The target is a DUF3263 domain-containing protein from Blastococcus sp. CCUG 61487.

Target sequence: MADEDHAILRFADQWWRTPGAKEVAIVDQFGITPTRFYQRLAHLIRQPAAAAAEPVLVHRLQRILARRQARRHHTTGGQR

Starting minibinder sequence: SPPTVEDVLRAFRAIGRNVPREIAREIADVLDHENLPATPETVRRTFDDVAAFALELSGDPDGGSLARLYAEALRQ

Co-folded model of the target and the binder:
């Protein structure tokens, strides 16, 4: 796993300990927009290497993606 | 050549969405970095992934101006 990718994961792991404007912190630390950071994070957590390196964190982040998709679709409760 | 803001806005309109130009610029930047064209599928996928984290991870109401823009765009 690339060094920058691991730093992205570690930053996401600390998000609840960094009060204030996380979007500003992303720009300051990584030099990219929050939009690019979030896209890279989404892509990264789908890779087996990320799940191997940080299984608990990756699982939590995957739940965030899954929750947003369920909320968007207003999932019924039937089998899908 | 990289996708423009107008290319992204057009792709969003093709799937029935109108997003603020600031969001379209952000999406265009992502697509350029990924070497992807602006199509209905690429803009939808990128928006959905980014919005999920913007709404959940940016967290702080004082620092989340982009998160508010994503939330507004989701209301359609």
């Amino acid at each position: 796993m690339a060094d920058e990718d691991h730093a992205i994961l570690r930053f996401a792991d600390q998000w609840w300990r960094t009060p204030g404007a996380k979007e500003v912190a992303i720009v300051d630390q990584f030099g990219i927009t929050p939009t690019r950071f979030y896209q890279r994070l989404a892509h990264l957590i789908r890779q087996p290497a990320a799940a191997a390196a940080e299984p608990v964190l990756v699982h939590r982040l995957q739940r965030i993606l899954a929750r947003r998709q369920a909320r968007r679709h207003h999932t019924t409760g039937g089998q899908r | 050549s990289p996708p423009t803001v107008e290319d992204v806005l057009r792709a969003f309109r093709a799937i029935g969405r109108n997003v603020p130009r600031e969001i379209a610029r952000e999406i265009a930047d992502v697509l350029d970095h990924e070497n992807l064209p602006a199509t209905p599928e690429t803009v939808r996928r990128t928006f959905d992934d980014v919005a999920a984290f913007a709404l959940e991870l940016s967290g702080d109401p004082d620092g989340g101006s982009l998160a508010r823009l994503y939330a507004e765009a989701l209301r359609q």

All structures and binding effects described here are computed, not measured.

## Design 1: F53H

The starting binder is the baseline until a design improves on it. F53H replaces its Phe53, which rests in helix 3 against target Tyr38, Leu41, Ala42, Leu61, Ile64 and Leu65. Per the model, the mutation probably lowers affinity sharply, and it is discarded. No reliable bound arrangement emerges, likely because polar histidine suits this hydrophobic pocket poorly.

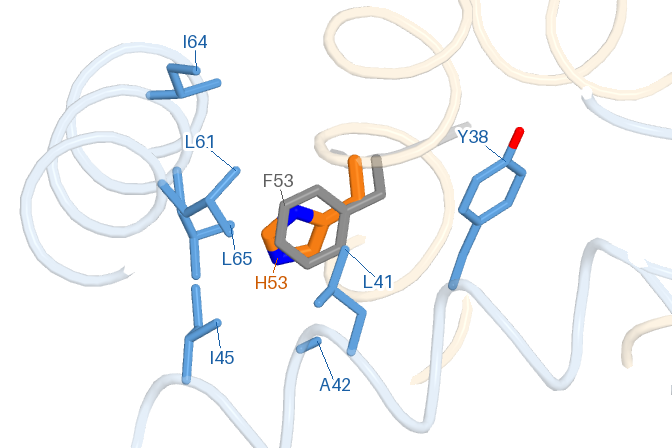
F53H near target Tyr38, Leu41 and Leu65, with the old side chain gray, the new one orange and target residues blue. The close-ups each come from a single predicted structure, whose polar contacts are dashed; a bond that most other predictions lack is treated as absent in the text.

## Design 2: L57M

Binder Leu57, in helix 3, lies against target Trp15. L57M is predicted to be a neutral change. Methionine keeps that contact and reaches target Tyr38, suggesting that either flexible hydrophobic side chain serves.

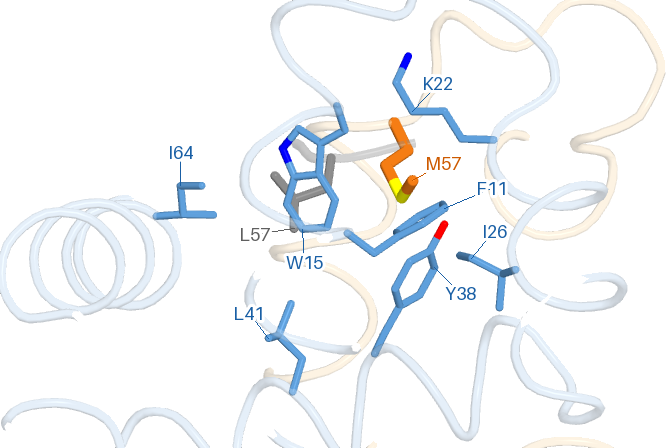
L57M with target Trp15 and Tyr38.

## Design 3: E26K and L57K

Binder Glu26, in helix 2, hydrogen-bonds to target Thr33 and Thr35, while Leu57 touches target Trp15. With lysine at both positions, predicted binding is greatly diminished. The model cannot place the binder reliably. Lost hydrogen-bond acceptors or a charge beside aromatic residues could each be responsible.

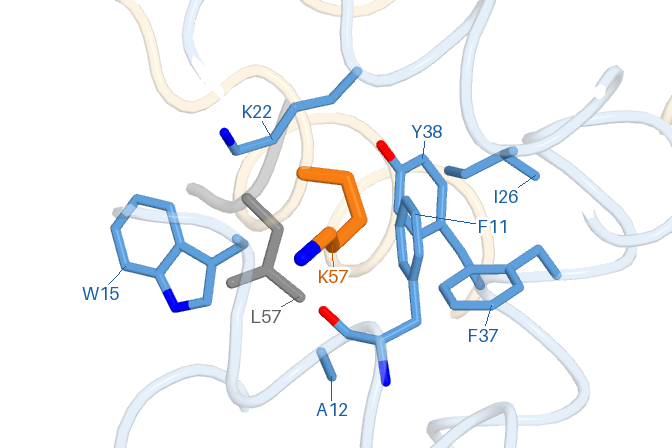
L57K laid onto the baseline's pose, near target Phe11, Trp15 and Tyr38.

## Design 4: D48N

Binder Asp48, in helix 3, forms a salt bridge with target Arg72. Against the baseline, D48N is computed to be equivalent. Asparagine hydrogen-bonds to the same arginine, so the charge appears dispensable. Elsewhere, binder Asp60 and Asp62 engage target Lys22, while binder Glu26 releases target Thr33.

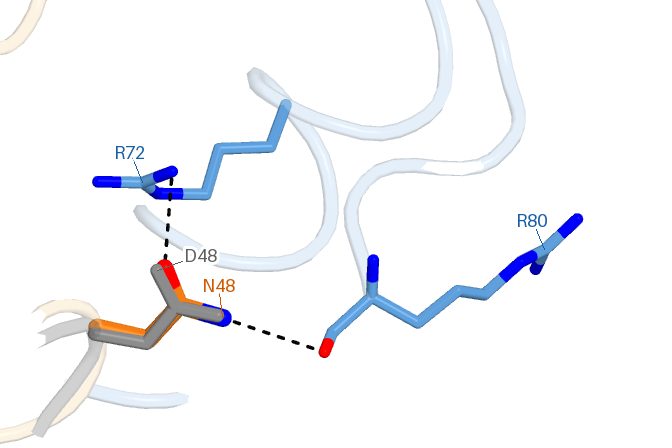
D48N with target Arg72 and Arg80.

## Design 5: D29F

Binder Asp29, in helix 2, only grazes target Thr33 and Arg36. In silico, D29F looks like a wash. The phenylalanine finds no lasting partner, probably because the position is peripheral, although binder Glu34 gains polar contacts with target Arg36 and Gln39.

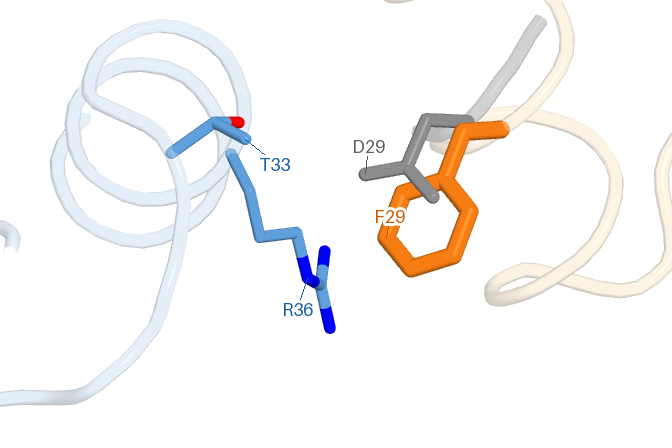
D29F with target Thr33 and Arg36.

## Design 6: V50L and L55I

In binder helix 3, Val50 sits against target Thr35, Tyr38 and Gln39, and Leu55 brushes target Arg68. Per the model, V50L with L55I probably lowers affinity, so neither is kept. Leu50 retains valine's partners, Ile55 has none, and binder Leu66 leaves target Pro34. Leucine may crowd a snug site, but the mutations are not separated.

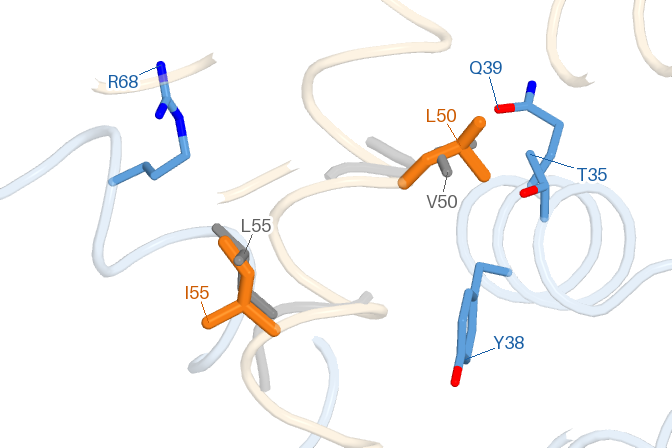
V50L and L55I with target Thr35, Tyr38, Gln39 and Arg68.

## Design 7: A52I and F53W

Binder Ala52 touches target Leu65 and Arg68, beside Phe53 in the hydrophobic pocket. A52I with F53W is predicted to make a worse binder. Both residues keep their partners, and tryptophan adds target Ile45, but binder Leu57 loses target Trp15. The combined bulk may keep helix 3 from seating well.

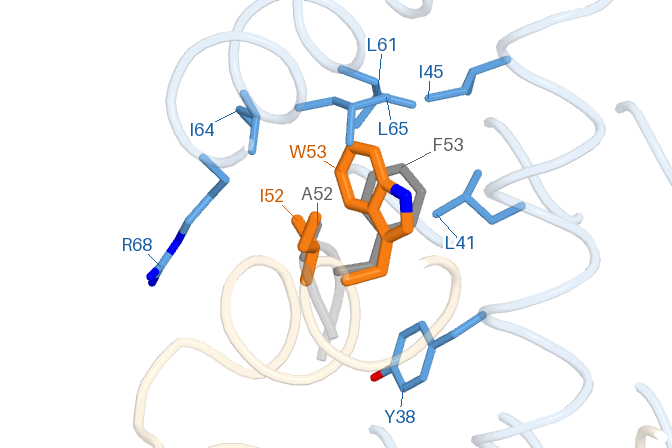
A52I and F53W with target Tyr38, Ile45, Leu65 and Arg68.

## Design 8: T46V and Y70F

Binder Thr46, in helix 3, skims target Gln39, and Tyr70, in helix 4, hydrogen-bonds to target Thr35. With T46V and Y70F each removing a hydroxyl, predicted binding is preserved. Both new residues make nonpolar contact with the same partners, which may offset the lost hydrogen bond. Binder Ala54 loses target Tyr38.

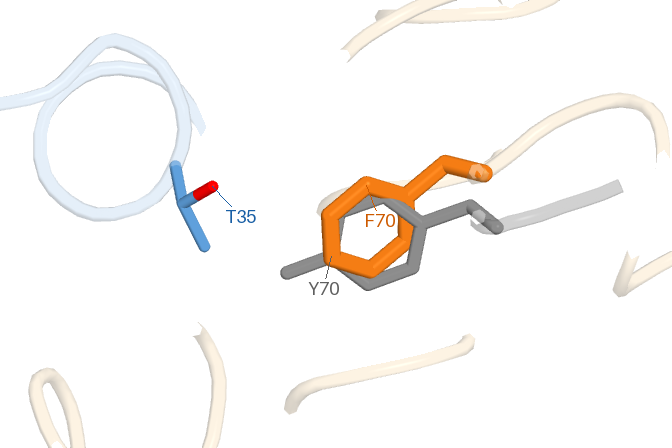
Y70F with target Thr35.

## Design 9: R17T

Binder Arg17, in a loop, has marginal contact with target Arg72. R17T is modelled as equivalent to the baseline. Threonine makes no persistent contact, and removing a positive charge near the target arginine brings no evident benefit, probably because the two interact so little.

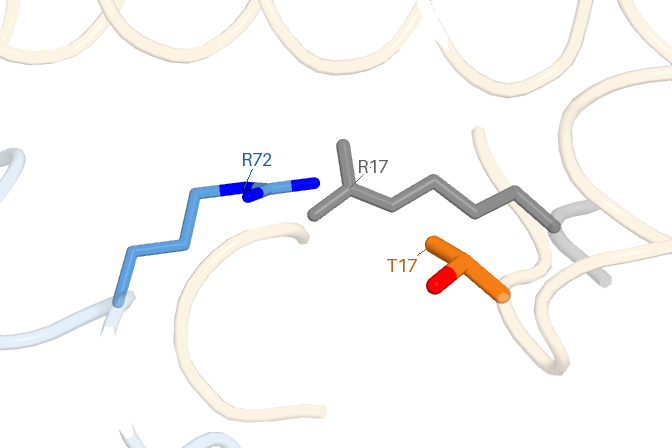
R17T with target Arg72.

## Design 10: V30H and E56A

Binder Val30, in helix 2, contacts target Thr35, Arg36 and Gln39. Binder Glu56, in helix 3, touches target Ile64 and pairs with Arg67. In silico, V30H with E56A makes little difference. His30 hydrogen-bonds to Arg36 and keeps Gln39, while Ala56 keeps Ile64 without the salt bridge. Nearby contacts also rearrange, so gains and losses may cancel.

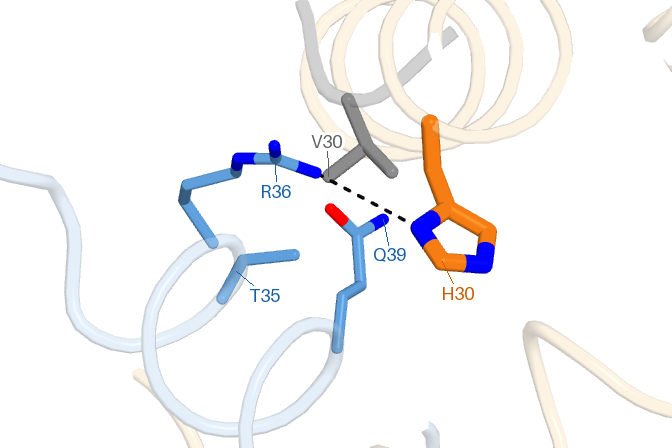
V30H with target Thr35, Arg36 and Gln39.

## Design 11: D29T and F53E

Binder Asp29 lies at the margin by target Thr33 and Arg36, while Phe53 fills the hydrophobic pocket. Per the model, D29T with F53E probably lowers affinity severely. No dependable complex is obtained. Burying a carboxylate is the likelier cause, since position 29 tolerates phenylalanine and position 53 also fares badly with histidine.

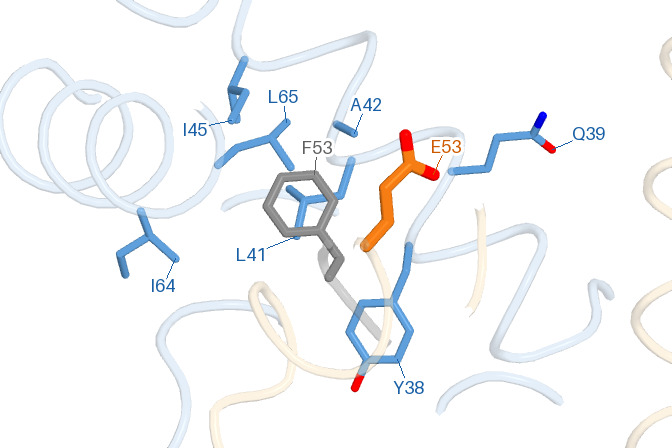
F53E with target Tyr38, Leu41, Ile64 and Leu65.

## Design 12: F53A and S58D

These mutations replace the binder's pocket residue Phe53 and Ser58, which grazes target Lys22 from helix 3. The predicted result is a worse binder. Ala53 reaches only target Tyr38, Asp58 has no stable partner, and binder Ala52 loses target Leu65. An underfilled pocket probably explains the decline, although S58D may contribute.

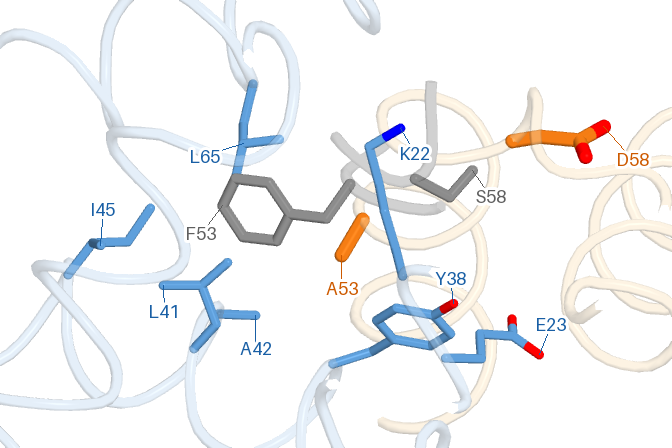
F53A and S58D with target Lys22, Tyr38, Leu41 and Leu65.

## Design 13: F53L

F53L replaces the binder's aromatic ring, lodged among target Tyr38, Leu41, Ala42, Leu61, Ile64 and Leu65, with a branched aliphatic group. Predicted binding is enhanced, and this design becomes the baseline.

Leucine keeps Tyr38, Leu41, Ala42 and Leu65 but gives up Leu61 and Ile64. Binder Ser65 gains a hydrogen bond to target Glu23, while binder Glu56 and Leu57 lose target Arg67 and Trp15, respectively. The benefit probably lies in fit, with leucine filling the pocket adequately while letting the binder settle differently.

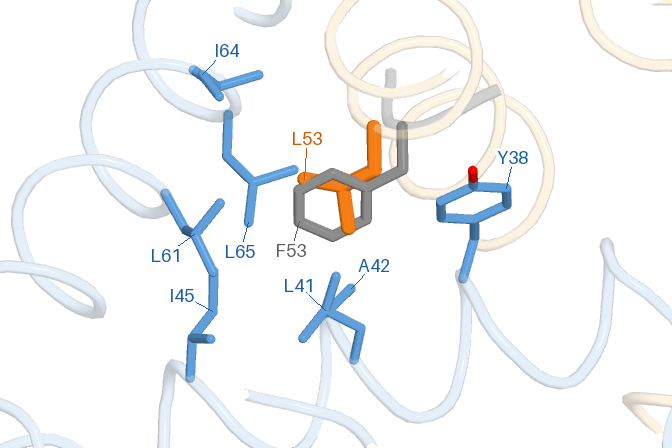
F53L with target Tyr38, Leu41, Ala42 and Leu65.

## Design 14: H33E

Binder His33, in helix 2, rests against and hydrogen-bonds to target Arg36. Compared with the new baseline, H33E is computed to be equivalent. Glutamate pairs with target Arg40 instead, apparently trading one surface interaction for another of similar value.

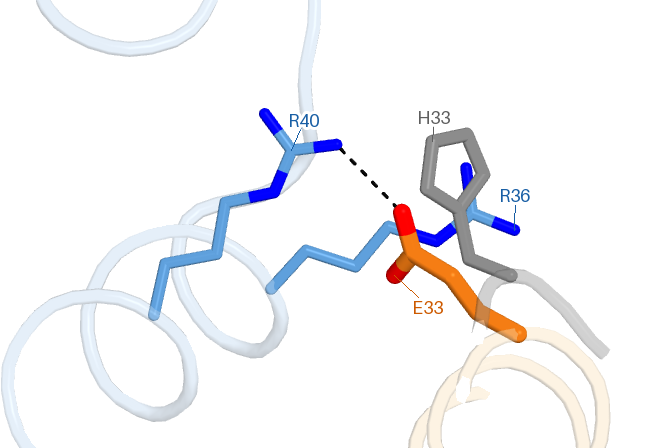
H33E with target Arg36 and Arg40.

## Design 15: D49E

Binder Asp49, in helix 3, touches target Ala42 and forms a salt bridge with Arg46. In silico, D49E looks neutral. The longer side chain loses the bridge but keeps Ala42, reaches target Leu65 and hydrogen-bonds to target Gln39, which may compensate.

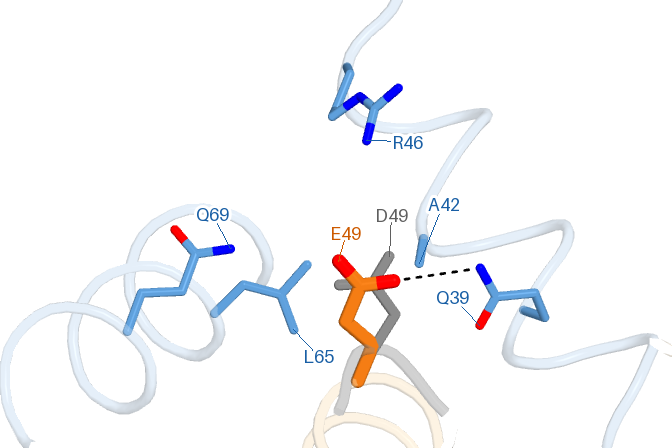
D49E with target Gln39, Ala42, Arg46 and Leu65.

## Design 16: I27K and T46G

Binder Ile27, in helix 2, and Thr46, in helix 3, only brush target Thr35 and Gln39, respectively. Per the model, I27K with T46G probably causes a large loss of affinity. Lys27 grazes Gln39 and Gly46 contacts nothing consistently. Binder Asp29, Val30 and Asp49 lose target Arg36, Thr35 and Ala42, respectively. The damage may be indirect, since lysine could disturb the binder's core and glycine tends to destabilize helices.

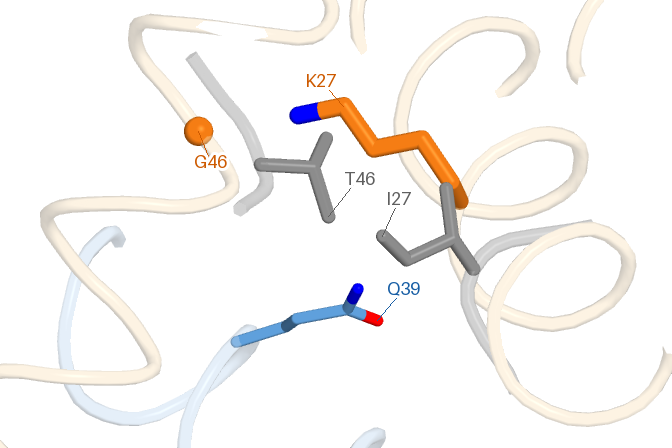
I27K and T46G with target Gln39.

## Design 17: L53F and E56A

Binder Leu53 occupies the pocket, and Glu56 now pairs with target Arg68 while touching Ile64. L53F with E56A is predicted to give a worse binder. Phenylalanine regains target Leu61 and Ile64, but Ala56 cannot form the salt bridge, and binder Ser65 and Tyr70 lose hydrogen bonds to target Glu23 and Thr35. The result agrees with the preference for leucine in design 13, although E56A may share the cost.

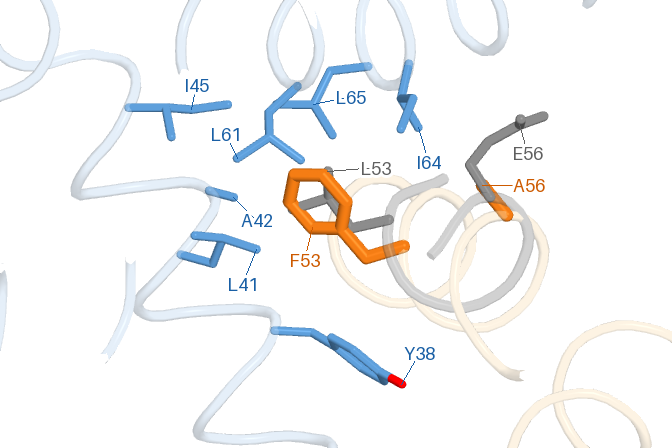
L53F and E56A with target Tyr38, Leu61, Ile64 and Leu65.

## Design 18: E34N and D60I

Binder Glu34, in helix 2, has no regular partner in the baseline, while loop residue Asp60 leans on target Pro19. With E34N and D60I, predicted binding is preserved. Asn34 hydrogen-bonds to target Gln39 and Ile60 only skims Pro19, so a small gain may balance a small loss.

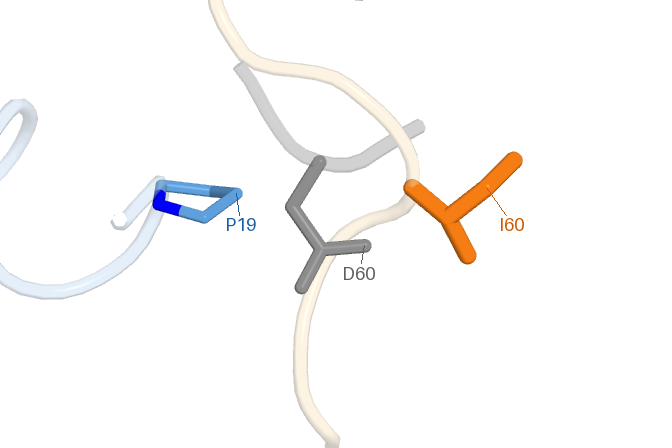
D60I with target Pro19.

## Design 19: G64E and L66T

Binder loop residue Gly64 grazes target Gly20 and Glu23. Binder Leu66, in helix 4, touches target Glu23 and Pro34 and makes a backbone hydrogen bond to Glu23. G64E with L66T is predicted to bind more strongly than the baseline, and both mutations are kept.

Glu64 lies along target Gly20, Lys22 and Glu23, hydrogen-bonding to the backbone of the latter two. Thr66 keeps Pro34 and the backbone bond, and adds a side-chain hydrogen bond to Glu23. This network probably outweighs the repulsion between the neighboring glutamates, but neither mutation can be credited alone.

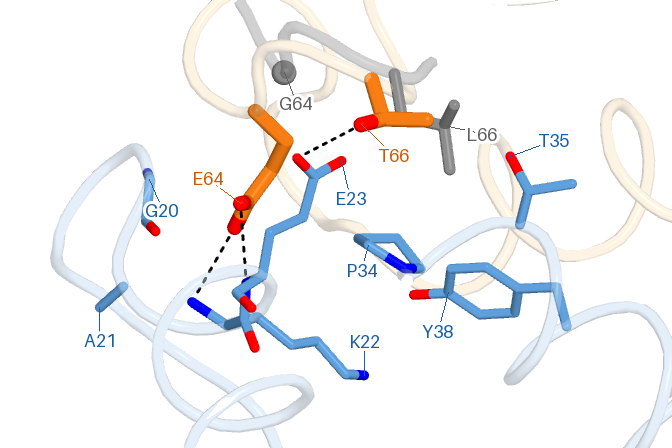
G64E and L66T with target Gly20, Lys22, Glu23 and Pro34.

## Final design and target preferences

The best design overall carries F53L, G64E and L66T. It is predicted to bind far better than the starting binder, with a confidently modelled interface.

Final sequence: SPPTVEDVLRAFRAIGRNVPREIAREIADVLDHENLPATPETVRRTFDDVAALALELSGDPDGESTARLYAEALRQ

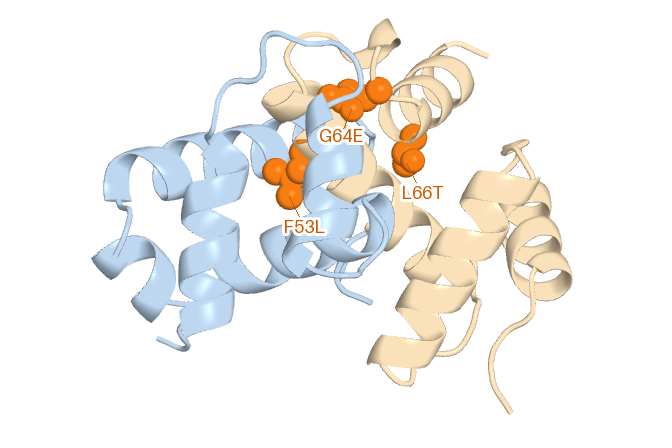
The whole final complex, with the target pale blue, the binder pale orange and side chains that differ from the start as orange spheres.

The predictions favor a medium-sized hydrophobic anchor at binder position 53, facing target Tyr38, Leu41, Ala42, Leu61 and Leu65. Leucine does best, ahead of phenylalanine. Around it, they support keeping compact Val50 and Ala52, with leucine or methionine at 57.

They also favor hydrogen bonding from binder positions 64 to 67 to target Lys22 and Glu23, with Glu64 and Thr66 taken together. Binder Glu26 is worth retaining opposite target Thr35. Individual salt bridges from binder positions 48 and 49 appear replaceable by other polar contacts, and positions 17, 29 and 33 tolerate the single mutations tried.

The predictions argue against polar or charged residues at binder position 53 and, less directly, against alanine there or extra bulk in and around the pocket. They also disfavor the lysine pair at 26 and 57, and lysine at 27 combined with glycine at 46, where residues that hardly meet the target may support those that do.